The target was a winged helix-turn-helix domain-containing protein from Rhodocyclales: MMAGTFPKSGTQAARLLSVLLTGLAIGPLNGWRNIGIYRLADTVLQLRKAGWAVQTDRVERDNRFGERCSFASYTLPGDVIDAAGEDGQTFARHEAAMMASTVRKVAA

The starting design was a 72-residue minibinder: QPVYDFEGMTFKELWEKVRENIKNPVRRSIALIWVLVMAKMYRIMRKENGEISEEEDAEEEAEEEEFEEELQ

The two are predicted to dock like this:
């Protein structure tokens, strides 16, 4: 598998890609709550168009009312993360630093 | 590769799960940074939406600072 094209720093696509490059899985709820992406599937499509082989899985969880729910979970395969190599990890670290800076400004 | 899910886990639980399951130390440290920053952003959003008290905000912030020191 090959690495895709890195999106512009500070964009929603950059935040999503950076999380995925760490090996973390993320779904639409956490996309909204944690990295401010309202329509996560659209951002996943953007990454796919940029050449990133983002994997979609279906995850089932019971909600607090005991109802079975199904939702998307997005990951990058390990071989794609490996293909991005040090450049990918540097990108993910840089975007995390930008997000940390934003967090400090808003909390102040 | 293991699927980590912020849904249904506390920040502490997710932190520990990442530390135990990502073996590459560079990837692990970056993943932990992302977990921390994502947790901070969610706390700020809940505070802005009036979903947590000042006391809850202070407790969660203190916990985050403890974990942030571990990354040093």

The binder laid its second helix across the target's helices. Along it, I30 sat among target T22, Q89, A92 and R93, W34 lay against V19, A96, M99 and their neighbours, and M38 met V19, N34 and I35. Further on, M41 and I44 reached target V103, while the binder's N-terminal loop ran past the strand residues A25 and R61. All structures and outcomes here were computed by a prediction model, not measured, and real binding may differ.

In the first trial, with I30A and E48Y, the binder was predicted to hold the target far less avidly, so the starting design remained the template. Alanine kept only target R93 of the residues that had surrounded I30, and the binder's M38 lost its backbone hydrogen bond to target N34. Position 48 had only grazed target V106, and tyrosine found no stable partner. The vacated space at 30 seemed the likelier cause.

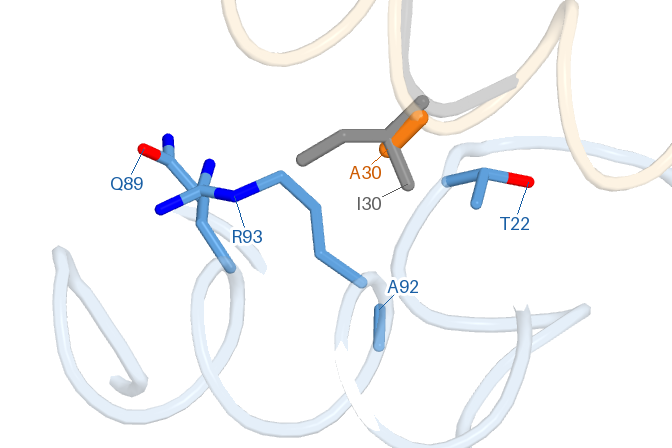
I30A beside target T22, Q89, A92 and R93, with the old side chain gray, the new one orange and the target's residues blue. Here and below, any dashes link polar atoms that lie close in one sampled model; the text follows the consensus of the predictions, so the two can differ.

For W34N with I44L, the model expected binding to fall steeply, and it could no longer place the binder reliably. W34 had covered a broad patch spanning target V19 and M99 and hydrogen-bonded to the backbone of A92, a job for which asparagine is small and polar. Exchanging I44 for its isomer beside target V103, V106 and A107 looked milder, though it was not tested alone.

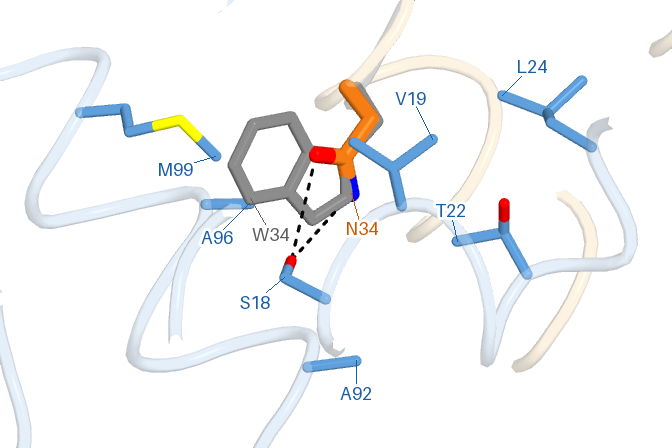
W34N with target S18, V19, T22, A92, A96 and M99.

F6E and W34V together probably left the binder less tightly bound, according to the prediction. Valine touched only target V19 and T22, giving up the helix that carries A96 and M99, and the binder shifted. In the loop, position 6 traded target N34 for L29, and D5 lost its salt bridge to target R61. A small hydrophobic residue apparently could not span the tryptophan's site.

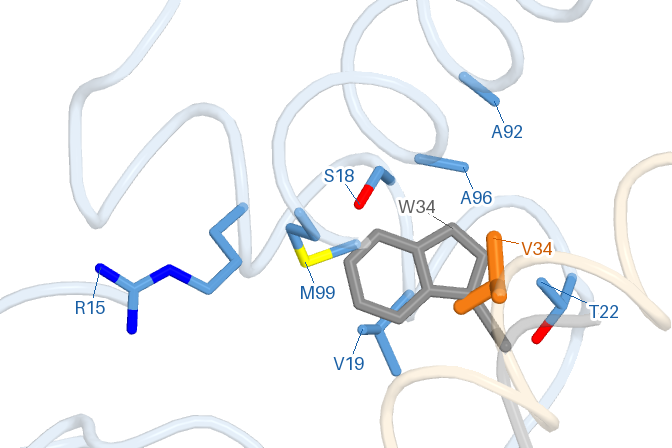
W34V with target R15, S18, V19, T22, A92, A96 and M99.

When the binder took on I30D and I33V, its predicted engagement was severely impaired, with no dependable placement. I33 had only brushed target R93 and A96, whereas I30 was well seated. Aspartate might seem a partner for R93, but it probably put a charge where nonpolar carbon had fitted against target T22 and A92.

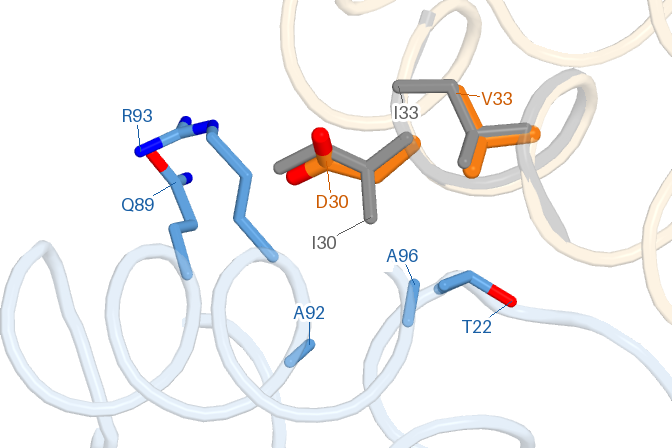
I30D and I33V with target T22, Q89, A92, R93 and A96.

With A31I and M45L, the binder was expected to bind less avidly. Both positions kept their partners, 31 against target T22 and 45 against R33. Elsewhere the binder's R27 left target I81 and its V35 left L24, although E68 gained a salt bridge to R104. Extra bulk at 31 may have nudged the helix, but the contacts gave no clear explanation.

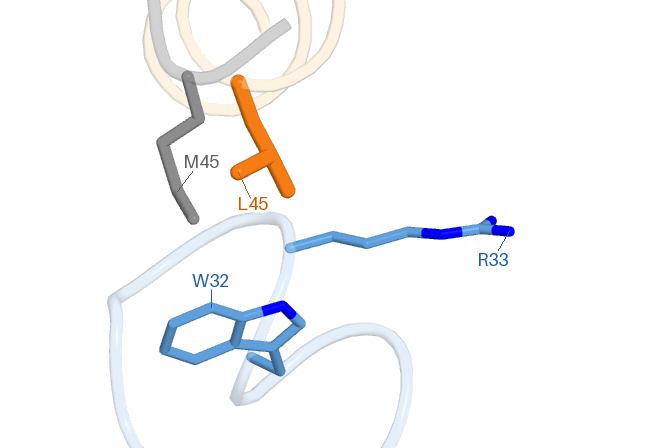
M45L beside target W32 and R33.

For R27K with M41R, the model expected a large drop in binding. K27 formed a salt bridge with target D82 but left I81, and R41 hydrogen-bonded to the backbone of N34 but left M99. The binder's W34 also switched its hydrogen bond from target A92 to S18. The new polar links evidently did not pay for the changes, perhaps because a charged group suited the surface near M99 and V103 poorly.

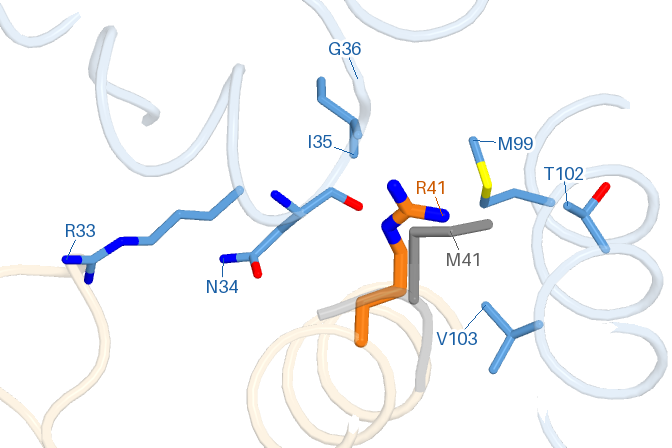
M41R with target R33, N34, I35, M99 and V103.

I30S and W34Y were predicted to leave the binder far less tightly bound, and its position became uncertain. Tyrosine is aromatic, but it has a smaller ring than tryptophan and carries its hydrogen-bond donor elsewhere. Serine removed most of the nonpolar bulk that had faced target T22 and A92. Either loss could have been responsible.

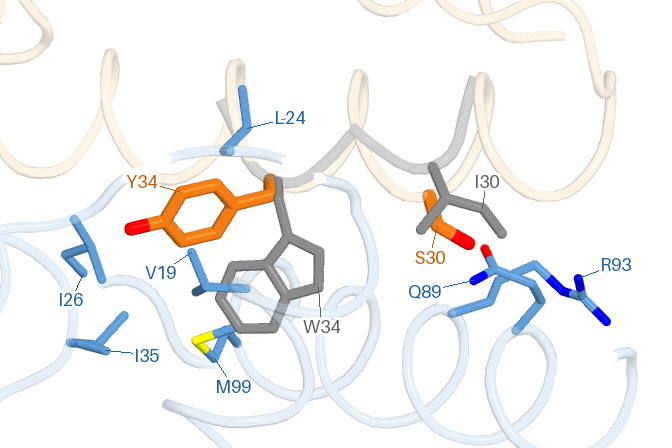
W34Y and I30S with target V19, L24, I35, Q89, R93 and M99.

Once the binder carried A31Y and V37F, its modelled engagement was badly impaired, and again no trustworthy complex emerged. A31 had rested against target T22, and V37 against M99 and A100. Such small side chains let helices approach closely, and aromatic rings at one or both positions may have held them apart.

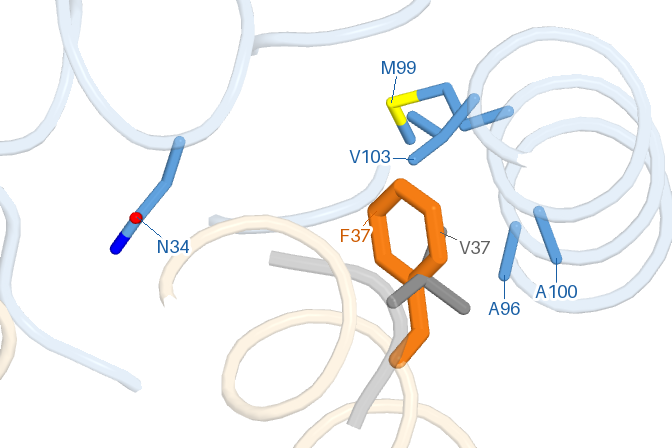
V37F with target N34, A96, M99, A100 and V103.

With Y4F and K40R, the binder was predicted to bind more avidly, and this pair became the template. Position 4 had no persistent target contact with or without its hydroxyl. R40 lay against target V103 as the lysine had, now close to the like charge of R104. The binder's S29 gained a hydrogen bond to target R93, I33 settled on A96, and W34 bonded to S18 instead of A92. The same adjustments had accompanied R27K and M41R, however, so they did not by themselves explain the gain.

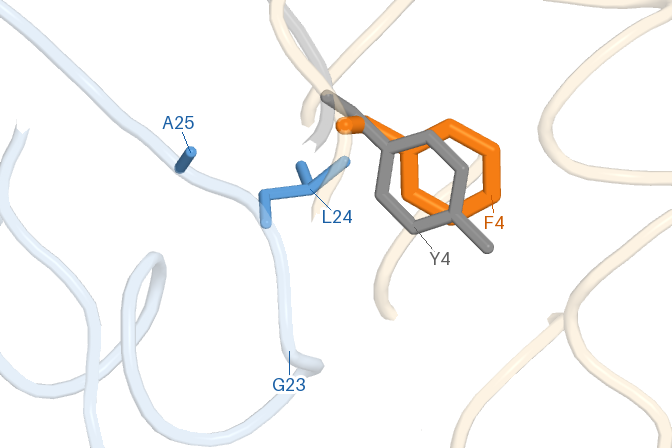
Y4F beside target G23, L24 and A25.

For M41Q with M45R, the model expected binding to fall sharply. Q41 kept target N34 and V103 but lost I35. R45 hydrogen-bonded to N34 and the backbone of R33, yet it left W32 and brought its charge up to that of R33. The binder's M38 also lost its backbone bond to N34. Replacing these flexible, nonpolar methionines seemed to cost more than the new hydrogen bonds returned.

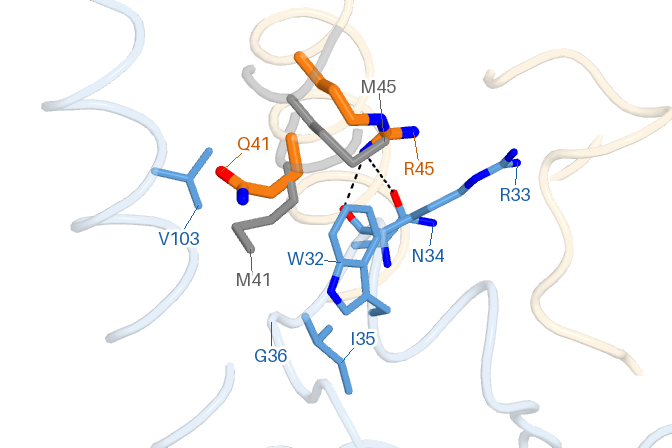
M41Q and M45R with target W32, R33, N34, I35 and V103.

D5N and F6V probably left the binder more tightly bound, the model suggested, and both were carried into the template. Position 5 gave up its salt bridge to target R61, with asparagine only skimming A25, V59 and R61. V6 touched target N30 as the phenylalanine had, and the binder's R27 gained a hydrogen bond to the backbone of T22. The salt bridge was thus dispensable here. A smaller residue at 6 may have let the loop settle, though neither edit could be credited alone.

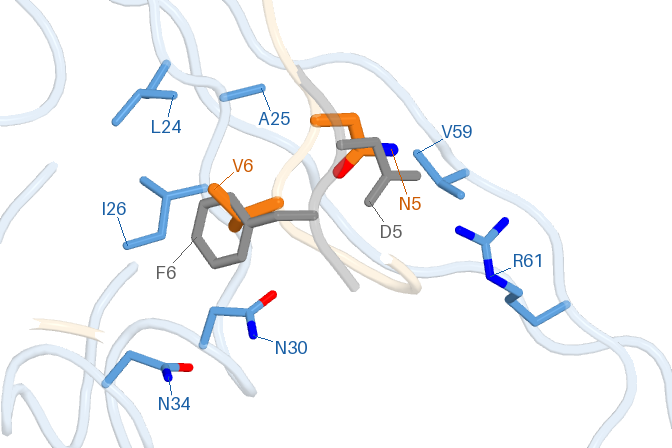
D5N and F6V with target L24, A25, N30, V59 and R61.

When the binder took on I22M and Y42D, its predicted engagement was about the same, and the template was kept. Binder residue 22 stayed at the fringe of target T22. D42 replaced the tyrosine's contact with target R33 by a salt bridge and made a backbone hydrogen bond to N34, while the binder's M45 left R33 and its R46 came near that like charge. Gains and losses may simply have cancelled.

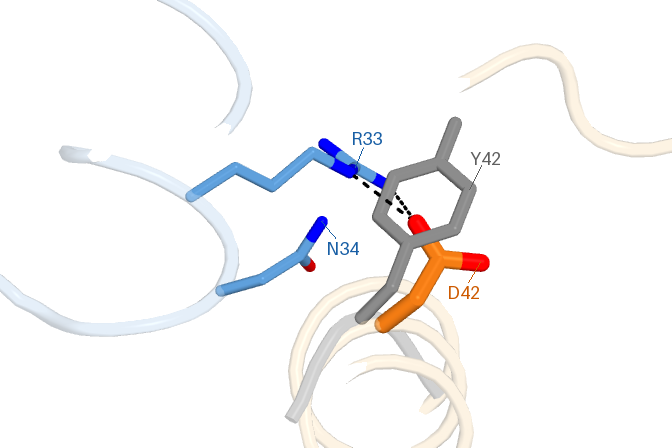
Y42D beside target R33 and N34.

With I30K and V37S, the binder was expected to bind far less avidly and could not be docked with any certainty. Lysine put a positive charge at a position facing target R93, and serine took away nonpolar surface that had met M99 and A100. Both edits plausibly weakened the helix's hydrophobic face.

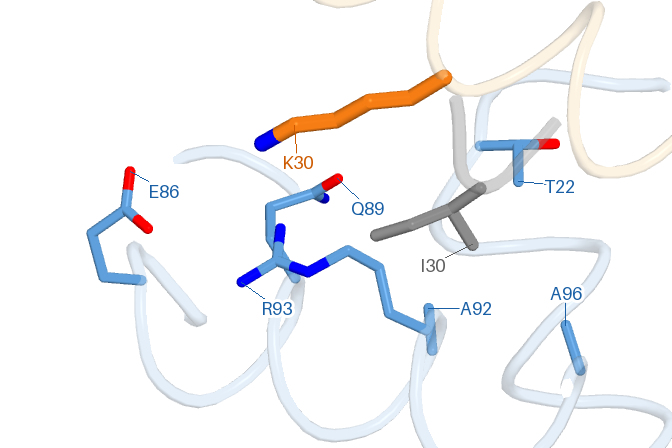
I30K with target T22, E86, Q89, A92 and R93.

For M38H with Y42Q, the model expected much weaker binding. Histidine still hydrogen-bonded to target N34 but lost V19 and I35, the hydrophobic residues that methionine had reached. Q42 kept only a glancing contact with R33, and the binder's R27 moved from target T22 and Q89 to D82. Since position 42 had tolerated aspartate, the polar ring at 38 was the stronger suspect.

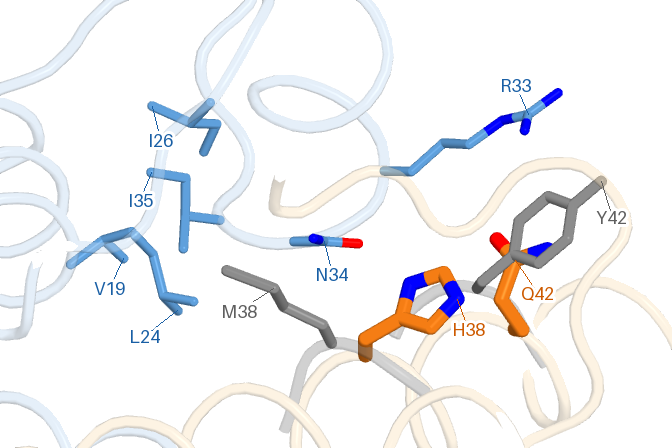
M38H and Y42Q with target V19, L24, R33, N34 and I35.

G8L and M41Q were predicted to leave the binder less tightly bound. Leucine gave the loop a new contact with target R61, but Q41 retained only N34, losing M99 and V103. Each polar replacement at 41 had shed some hydrophobic contact, which suggested that methionine served to bridge these parts of the target. Losing a loop glycine could also have contributed.

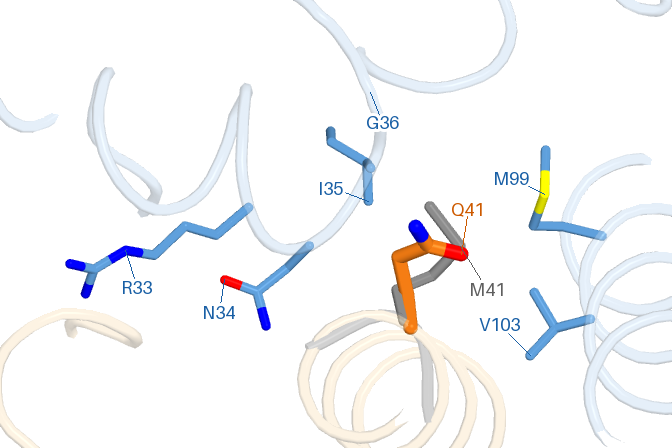
M41Q with target R33, N34, I35, M99 and V103.

Given F4L and E7K, the binder's modelled engagement was impaired. In the current template, F4 lay against target L24 and made a backbone-to-backbone hydrogen bond with A25. Leucine lost both and touched I26 instead, and the binder's V3 came off target T75. E7 had been only loosely near target N30, R61 and F71, and lysine made no lasting contact. The aromatic ring may have helped hold the loop against the strand, although lysine near R61 could also have been unfavorable.

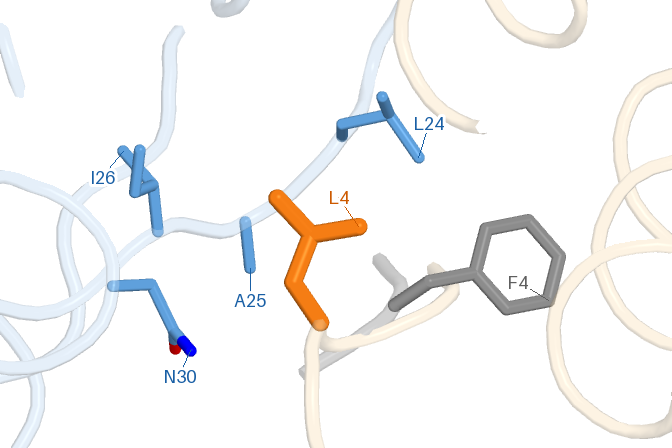
F4L with target L24, A25, I26 and N30, the old binder overlaid on the new pose.

With R27L and I44E, the binder was predicted to bind less avidly. Leucine kept target Q89 but no longer reached I81, and its side chain could not replace the hydrogen bond to the T22 backbone. E44 kept target A107 and lost V106, as might be expected of a charge on a nonpolar patch. Both ends of the helix lost contact, so the cost could not be assigned to either.

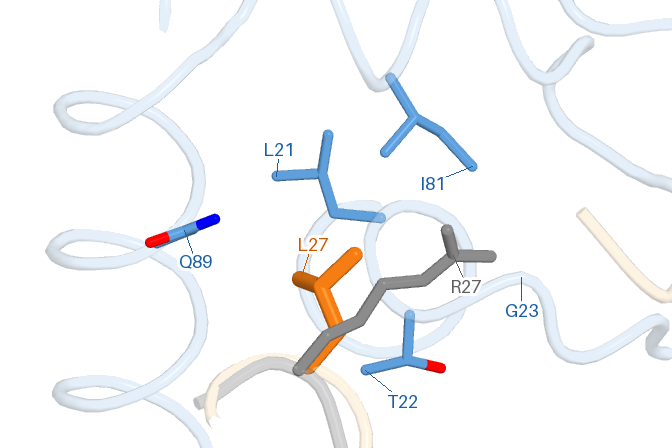
R27L with target L21, T22, G23, I81 and Q89.

For I30V with E68K, the model expected binding to hold roughly steady, and the template was unchanged. Valine kept target A92 and R93 while releasing T22 and Q89, and the binder's W34 regained T22 and its hydrogen bond to A92. K68 lost the salt bridge that glutamate had made with target R104, at no evident net cost. Unlike the other replacements at 30, valine is both branched and hydrophobic, which was probably enough.

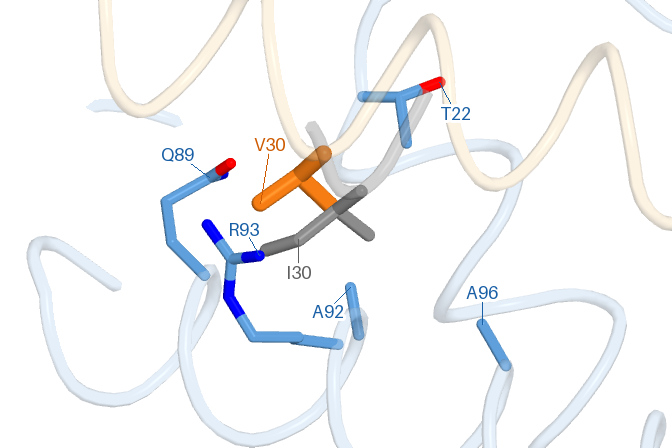
I30V with target T22, Q89, A92, R93 and A96.

The best design overall carried Y4F, D5N, F6V and K40R. It had a confidently modelled interface and was predicted to bind far better than the start: QPVFNVEGMTFKELWEKVRENIKNPVRRSIALIWVLVMARMYRIMRKENGEISEEEDAEEEAEEEEFEEELQ

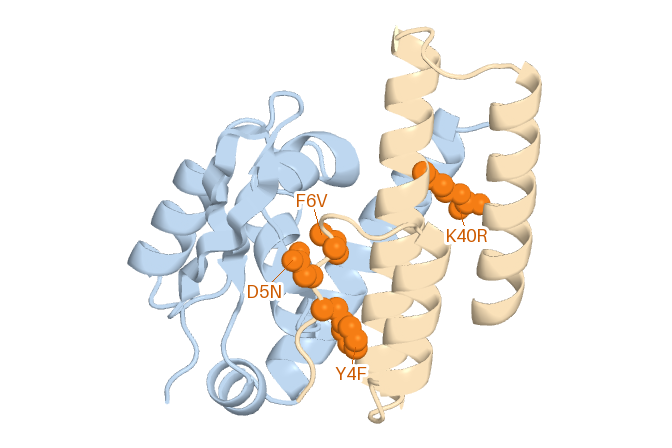
The final complex, with the target pale blue, the binder pale orange and the side chains that differ from the start as orange spheres.

For this target, the predictions favored a helix with a closely fitted hydrophobic face, though paired edits make each assignment an inference. The binder did best with tryptophan at 34, spanning target V19 and M99, and isoleucine or valine at 30, against A92 and R93. They also favored small nonpolar residues at 31 and 37, methionines at 38, 41 and 45 along the target's W32 to I35 stretch, and isoleucine at 44 by V106 and A107. Arginine suited 27, where it reached the target's T22 backbone, and was accepted at 40. In the loop, the preferred combination was F4 against target L24, followed by N5 and V6.

Peripheral charge mattered less, since position 42 accepted aspartate and the salt bridges from 5 and 68 could be given up. The changes to avoid were shrinking 34, cutting 30 below valine, crowding 31 and 37, and putting polar or charged groups on the hydrophobic face, even where they offered a new hydrogen bond.